The target is an EscE/YscE/SsaE family type III secretion system needle protein co-chaperone from Chromatiaceae, or possibly one domain of it.

Target sequence: MTEHHQDQDEPWFEIERRLRDDDEGRERDALQQRLEEAARAVKRQMDVGVSPAEFGGLQAIHQGLEAGIDVIQRVWRVHHPRA

Starting minibinder sequence: MDKETKKKIKKLVKELQAILPIAKKARKNFSPEEKKKFEKLEKKAAKLAAKKDPAAKILIGLAIIEIFVIILDSADKKKKKKQ

Structure prediction before any mutation:
Amino acid sequence: MTEHHQDQDEPWFEIERRLRDDDEGRERDALQQRLEEAARAVKRQMDVGVSPAEFGGLQAIHQGLEAGIDVIQRVWRVHHPRA
Amino acid sequence: MDKETKKKIKKLVKELQAILPIAKKARKNFSPEEKKKFEKLEKKAAKLAAKKDPAAKILIGLAIIEIFVIILDSADKKKKKKQ
Repeated sequence: MTEHHQDQDEPWFEIERRLRDDDEGRERDALQQRLEEAARAVKRQMDVGVSPAEFGGLQAIHQGLEAGIDVIQRVWRVHHPRA
Repeated sequence: MDKETKKKIKKLVKELQAILPIAKKARKNFSPEEKKKFEKLEKKAAKLAAKKDPAAKILIGLAIIEIFVIILDSADKKKKKKQ
């Protein structure tokens, strides 16, 4: 017996499954909060006073964390299209 | 997927890539289980990067987020004592 059918119903990543099954938005909010805490930690590091080169790197990381929050929300909305 | 959504996703994923250097530095401190997860995610992301599909780009974003969550979970475990 050969089972070569791919996982058509299975998400590529655990986070997508969690967001799909997240009817109330609790997983979305928890993930967003974790990324926001990381973003605040990066901002605090920038505020302490770093070299211009270090500041540019931290600023890029901060923007990346904000982009991650946006991706989480977009994926959640794809699986929960009702307003 | 419409043209503006494709552009937004492409930009978000590029910005999100800025957090990948953090993951590469953190990898040397991962447990064997965390290293396995990281390697699986890297392989999945490499497969997705070979595709031209806009849906694959959002999944790459999720891979980066899931990698970052491994870092956050690892840091949480180190703060807590066993037993």

All structures and binding effects described here are computed predictions, not experimental findings.

Carrying I to G at position 19, I to F at 58 and A to S at 63, the first candidate was predicted to bind far more weakly than the starting design, the current lead. No reliable pose emerged. In the lead, binder I19 lay against target I61, G64 and L65, binder I58 against target V71 and V75, and binder A63 against target F13. Glycine removes a side chain and tends to loosen a helix, but any of the changes could have contributed.

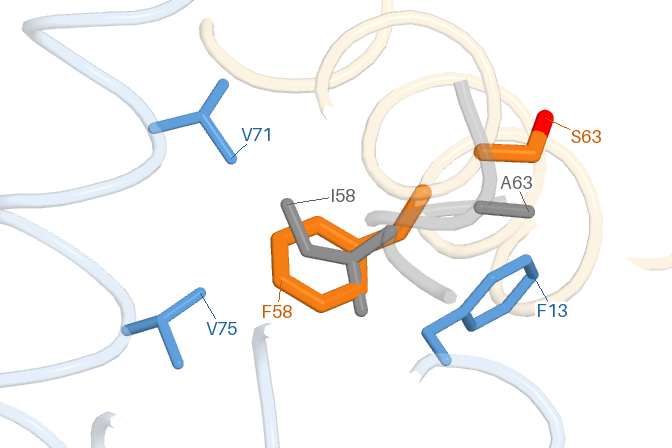
I to F at 58 and A to S at 63 near target F13, V71 and V75, with old side chains gray, new ones orange and target residues blue. Dashes in these pictures mark polar contacts in a single prediction; the text counts only contacts that most of the models share.

With K to Q at position 8, I to N at 58, I to A at 60 and L to Q at 62 in place, predicted binding was far weaker than for the current lead, and the binder could not be placed with confidence. Binder K8 had sat by target R74, and binder I60 had no stable contact. Binder I58 and L62 had both covered target V75, so making them polar together may have been costly.

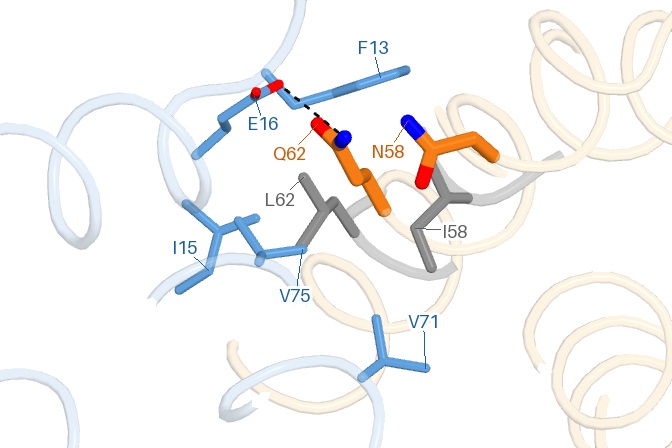
L to Q at 62 and I to N at 58, with target F13, I15, E16, V71 and V75.

The predicted outcome of L to N at position 16, L to S at 48, L to A at 59 and L to M at 72 was a large loss, again without a dependable pose. Binder L16 had touched target G68, binder L72 had touched target R34, and binder L48 and L59 had enclosed target W12 and F13. Small side chains offer such aromatic rings little surface, one plausible cause among several.

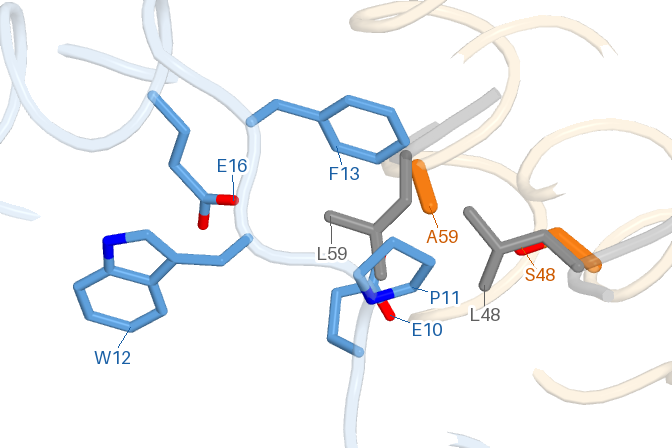
L to A at 59 and L to S at 48, with target E10, P11, W12, F13 and E16.

Carrying only L to I at position 16, the next candidate formed a far weaker predicted interaction than the current lead, with no trustworthy pose. Binder L16 had rested on target G68, where the lack of a side chain lets a partner approach closely. Isoleucine is as large as leucine but branches nearer the backbone, so shape probably mattered here.

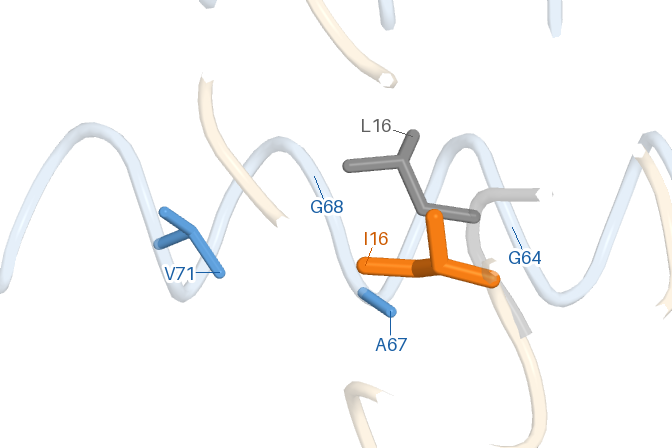
L to I at 16, with target G64, A67, G68 and V71.

With K to Q at position 44 in place, predicted binding was far weaker than for the current lead, and the pose was uncertain. Binder K44 had lain along target W12 and F13 and hydrogen-bonded to the W12 backbone. Glutamine is shorter and uncharged, and perhaps could not do both jobs.

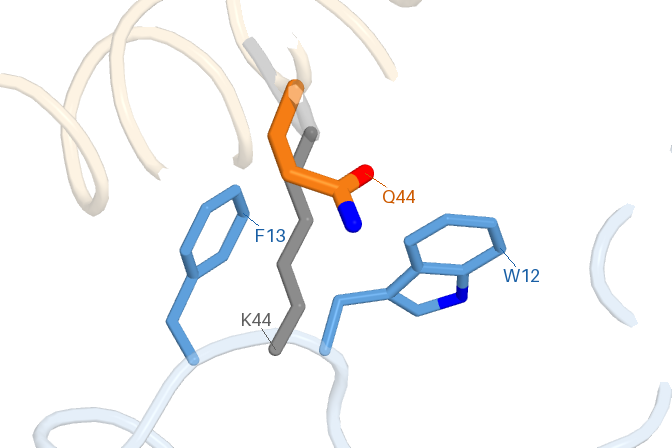
K to Q at 44, with target W12 and F13.

The outcome of K to R at position 8, L to F at 12, E to D at 15 and E to N at 66 was a large predicted loss, leaving no convincing pose. Binder K8 had neighbored target R74, binder L12 had met target A67, D70, V71 and R74, and binder E15 had only grazed the target. Binder E66 had hydrogen-bonded to the backbone of target E14 and I15. The shorter asparagine may have missed those bonds, though it was not tested alone.

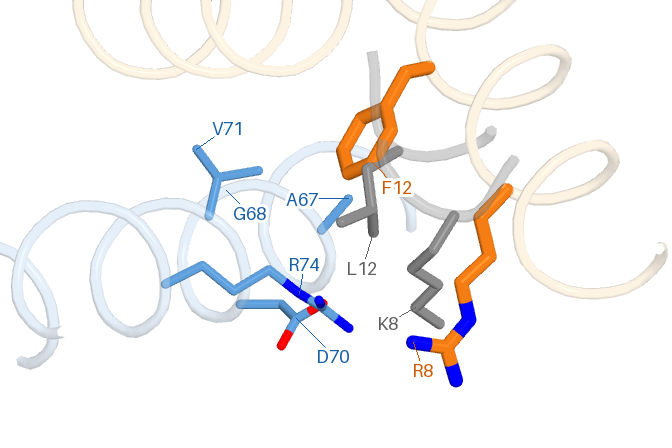
L to F at 12 and K to R at 8, with target A67, G68, D70, V71 and R74.

Carrying F to L at position 68, the binder was predicted to engage the target more strongly than the current lead did, and this candidate became the lead. The phenylalanine had contacted target L35, A38 and L65, whereas the leucine met target I61, G64 and L65. Elsewhere, binder I22 reached target G57 and binder L62 reached target F13, while binder L12 lost target A67, D70 and V71. The smaller hydrophobic side chain seemingly let the helices settle differently.

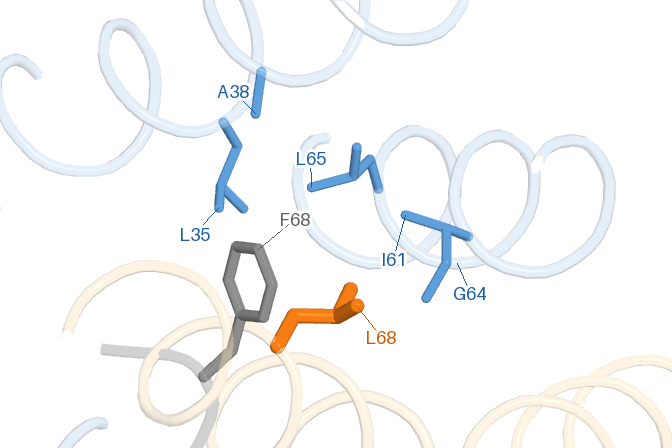
F to L at 68, with target L35, A38, I61, G64 and L65.

With I to L at position 58, L to Q at 62 and V to L at 69 in place, predicted binding was stronger than for the current lead, and all three were carried forward. Binder L58 pressed against target R74 and V75, which the isoleucine had only brushed. Binder Q62 kept target F13, E16 and V75 and added I15, while binder L69 remained marginal. Glutamine may suit this mixed polar and hydrophobic patch. Its presence in the second candidate shows why a group's result cannot be assigned to each member.

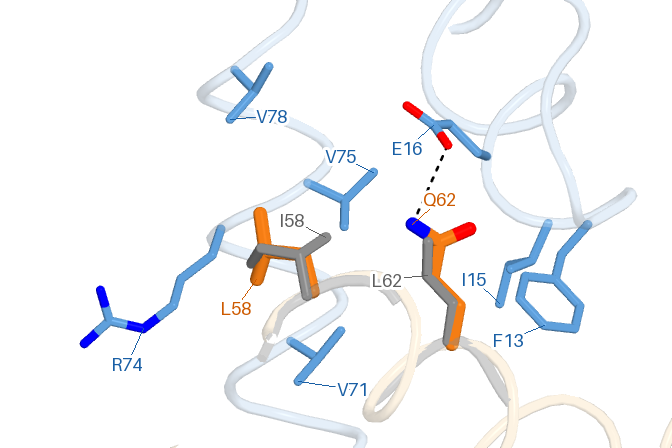
L to Q at 62 and I to L at 58, with target F13, I15, E16, V71, R74, V75 and V78.

The predicted outcome of K to A at position 25 was essentially no change, so the current lead stayed. Neither side chain made a lasting contact with the target, which probably explains the indifference.

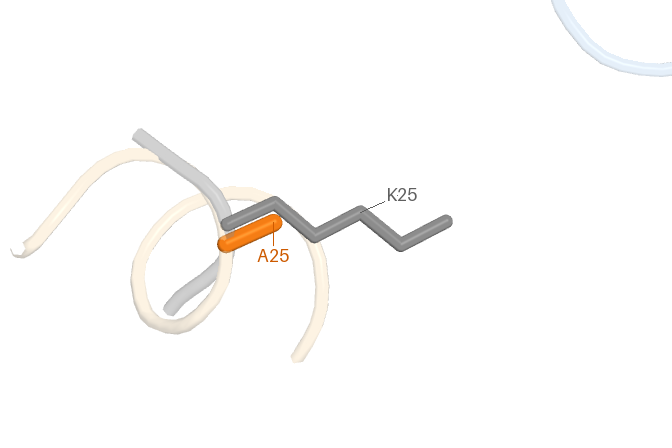
K to A at 25, with no target residue close enough to be drawn.

Carrying K to R at position 44, K to L at 51, A to S at 63 and D to K at 76, the next candidate had a far weaker predicted interaction than the current lead. Binder R44 preserved the lysine's contacts, but binder L51 lost a faint touch on target W12, and binder S63 lost target F13. Reversing the charge at 76 removed a salt bridge with target R34. Binder L41 and L48 also slipped from target F13 and W12, respectively, suggesting damage in several places.

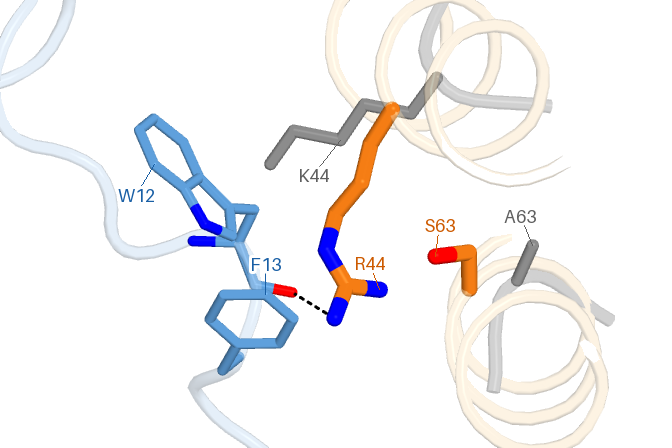
K to R at 44 and A to S at 63, with target W12 and F13.

With L to A at position 48, Q to A at 62, L to M at 68 and D to E at 76 in place, modelled binding was far weaker than for the current lead. Binder E76 kept the salt bridge to target R34. However, binder A48 left target F13 and scarcely reached W12, binder A62 gave up target I15 and V75, and binder M68 lost target I61. Thinner hydrophobic packing was the likely cost.

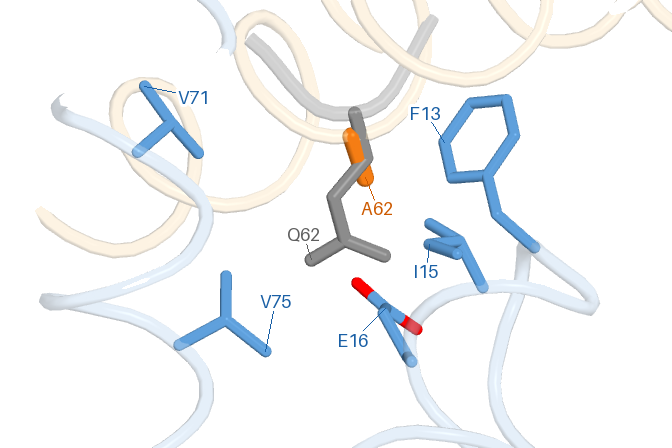
Q to A at 62, with target F13, I15, E16, V71 and V75.

The outcome of L to S at position 59 was a large predicted loss against the current lead. The leucine had nestled against target W12 and F13, whereas the serine only skimmed F13. This isolated change suggested that the rings need a sizeable hydrophobic partner here, consistent with the earlier candidate containing alanine at 59.

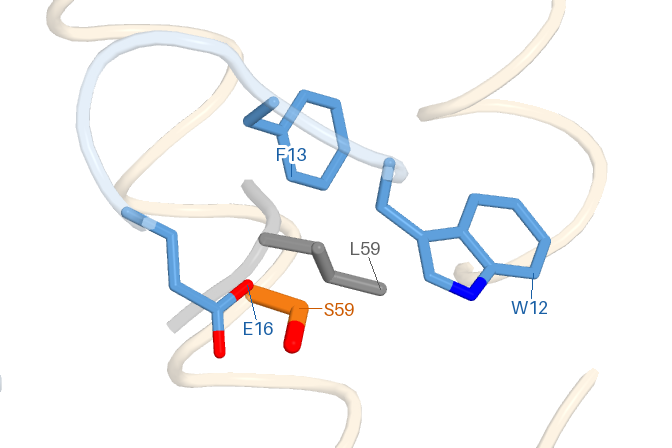
L to S at 59, with target W12, F13 and E16.

Carrying K to L at position 37, L to F at 58 and I to H at 71, the binder was predicted to interact far more weakly than the current lead, and no credible pose was found. Leucine could not reproduce binder K37's salt bridge with target E14, and phenylalanine may have crowded target R74 and V75. Binder I71 had hardly reached target I61. The individual effects remained unresolved.

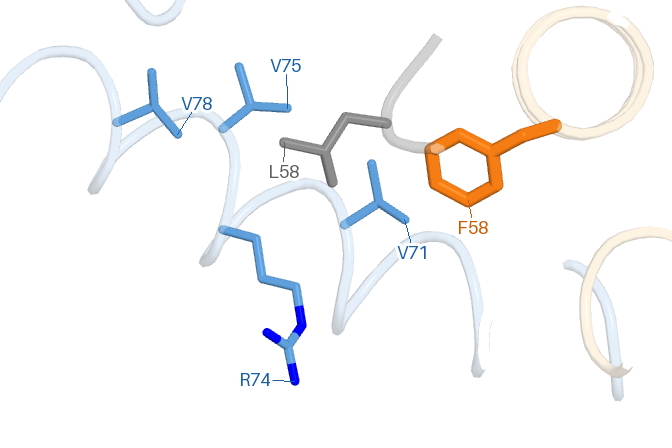
L to F at 58, laid onto the earlier design's pose, with target V71, R74, V75 and V78.

With K to D at position 44, L to W at 48, Q to L at 62 and D to W at 73 in place, predicted binding was far weaker than for the current lead. Binder D44 and W48 both lost hold of target W12 and F13, and binder L62 lost target F13 and I15. Binder W73 forfeited a salt bridge with target R34. Binder L12 regained contacts, but these apparently could not offset the losses.

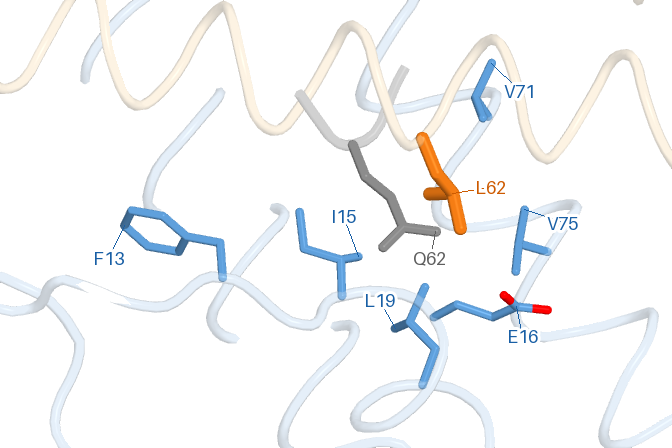
Q to L at 62, with target F13, I15, E16, L19, V71 and V75.

The predicted outcome of L to I at position 58, Q to M at 62, A to F at 63 and I to M at 71 was little change, and the current lead was retained. Binder M62 matched the glutamine's contacts, suggesting that a long, flexible side chain mattered more than polarity. Binder F63 still met target F13, binder I58 kept only target V75, and binder M71 made no steady contact. Gains at binder K8 and L12 may have balanced losses at binder K37 and L59.

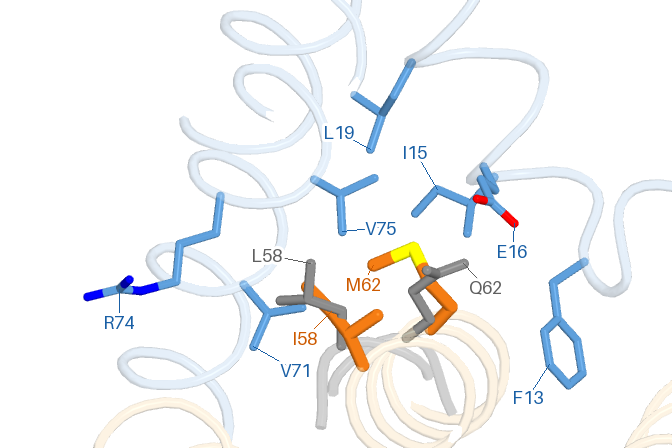
Q to M at 62 and L to I at 58, with target F13, I15, E16, L19, V71, R74 and V75.

Carrying E to I at position 15, S to T at 31, A to K at 50 and K to A at 81, the next candidate formed a stronger predicted interaction than the current lead and replaced it. Binder I15 sat against target Q63, which the glutamate had merely grazed, and binder I19 gained target A60. The other changed positions had no stable target contact before or after. Added hydrophobic surface at 15 was thus a plausible explanation, though not an isolated one.

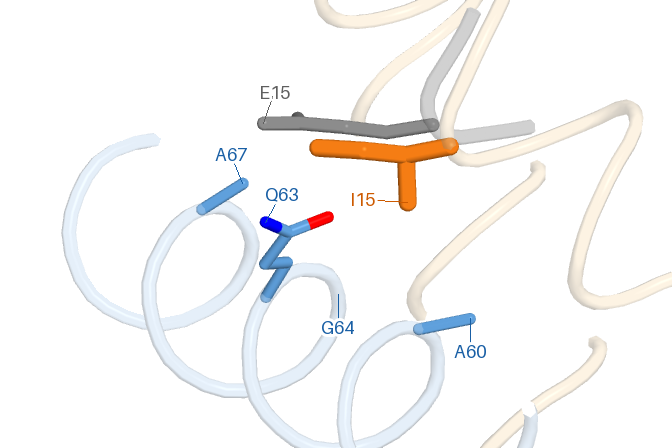
E to I at 15, with target A60, Q63, G64 and A67.

With A to F at position 18, A to W at 63, I to L at 64 and L to S at 68 in place, predicted binding was weaker than for the current lead, which stayed. Binder F18 spread over target G56, G57 and A60, while binder W63 and L64 kept target F13 and G64, respectively. Binder S68, however, lost target I61 and G64 and made only glancing contacts. Binder L48 also left target F13, and binder Q62 lost a hydrogen bond to target E16. These losses may have outweighed the new packing.

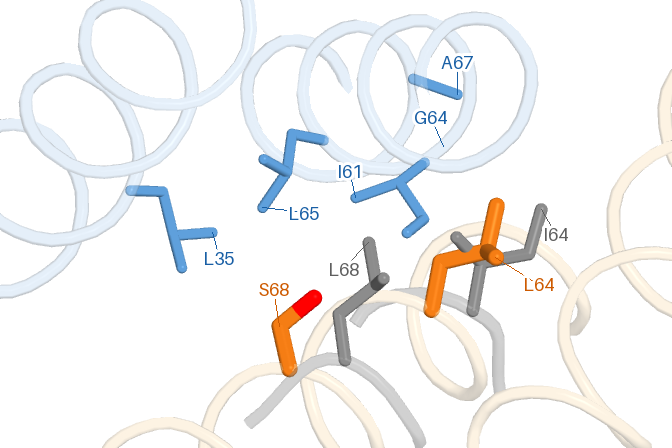
L to S at 68 and I to L at 64, with target L35, I61, G64, L65 and A67.

The best design overall combined the changes of the seventh, eighth and sixteenth candidates. It had a confidently modelled interface and was predicted to bind far more strongly than the starting design.

Final sequence: MDKETKKKIKKLVKILQAILPIAKKARKNFTPEEKKKFEKLEKKAAKLAKKKDPAAKLLIGQAIIEILLIILDSADKKKKAKQ

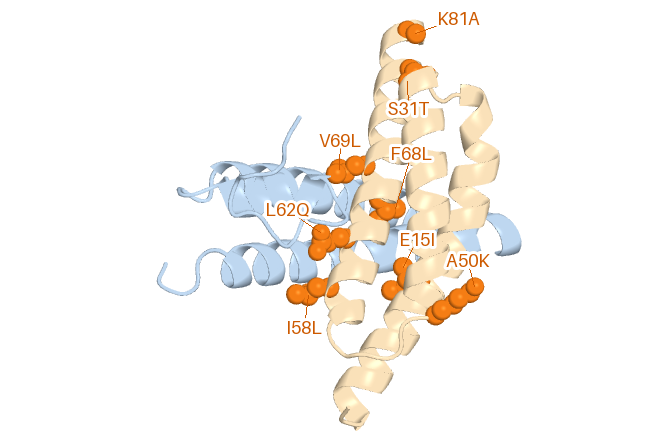
The whole final complex, with the target pale blue, the binder pale orange and side chains that differ from the start as orange spheres.

The predictions favored a snug hydrophobic cradle for the target's loop residues W12 and F13, built from binder L41, L48 and L59, with binder K44 and E66 hydrogen-bonding to the nearby target backbone. Along the target helix from G57 to V75, they favored aliphatic side chains: binder I15, I19, I22, L58, I64, I65 and especially L68 in place of phenylalanine. Binder position 62 suited a long, flexible glutamine or methionine, and acidic residues at binder 73 and 76 complemented target R34.

The clearest things to avoid, each predicted to be very costly alone, were isoleucine for binder L16, glutamine for binder K44 and serine for binder L59. More tentatively, since the evidence came from combined changes, the predictions disfavored shrinking binder 19, 48, 62 or 68 to a tiny side chain, placing phenylalanine at binder 58, and removing the negative charges facing target R34.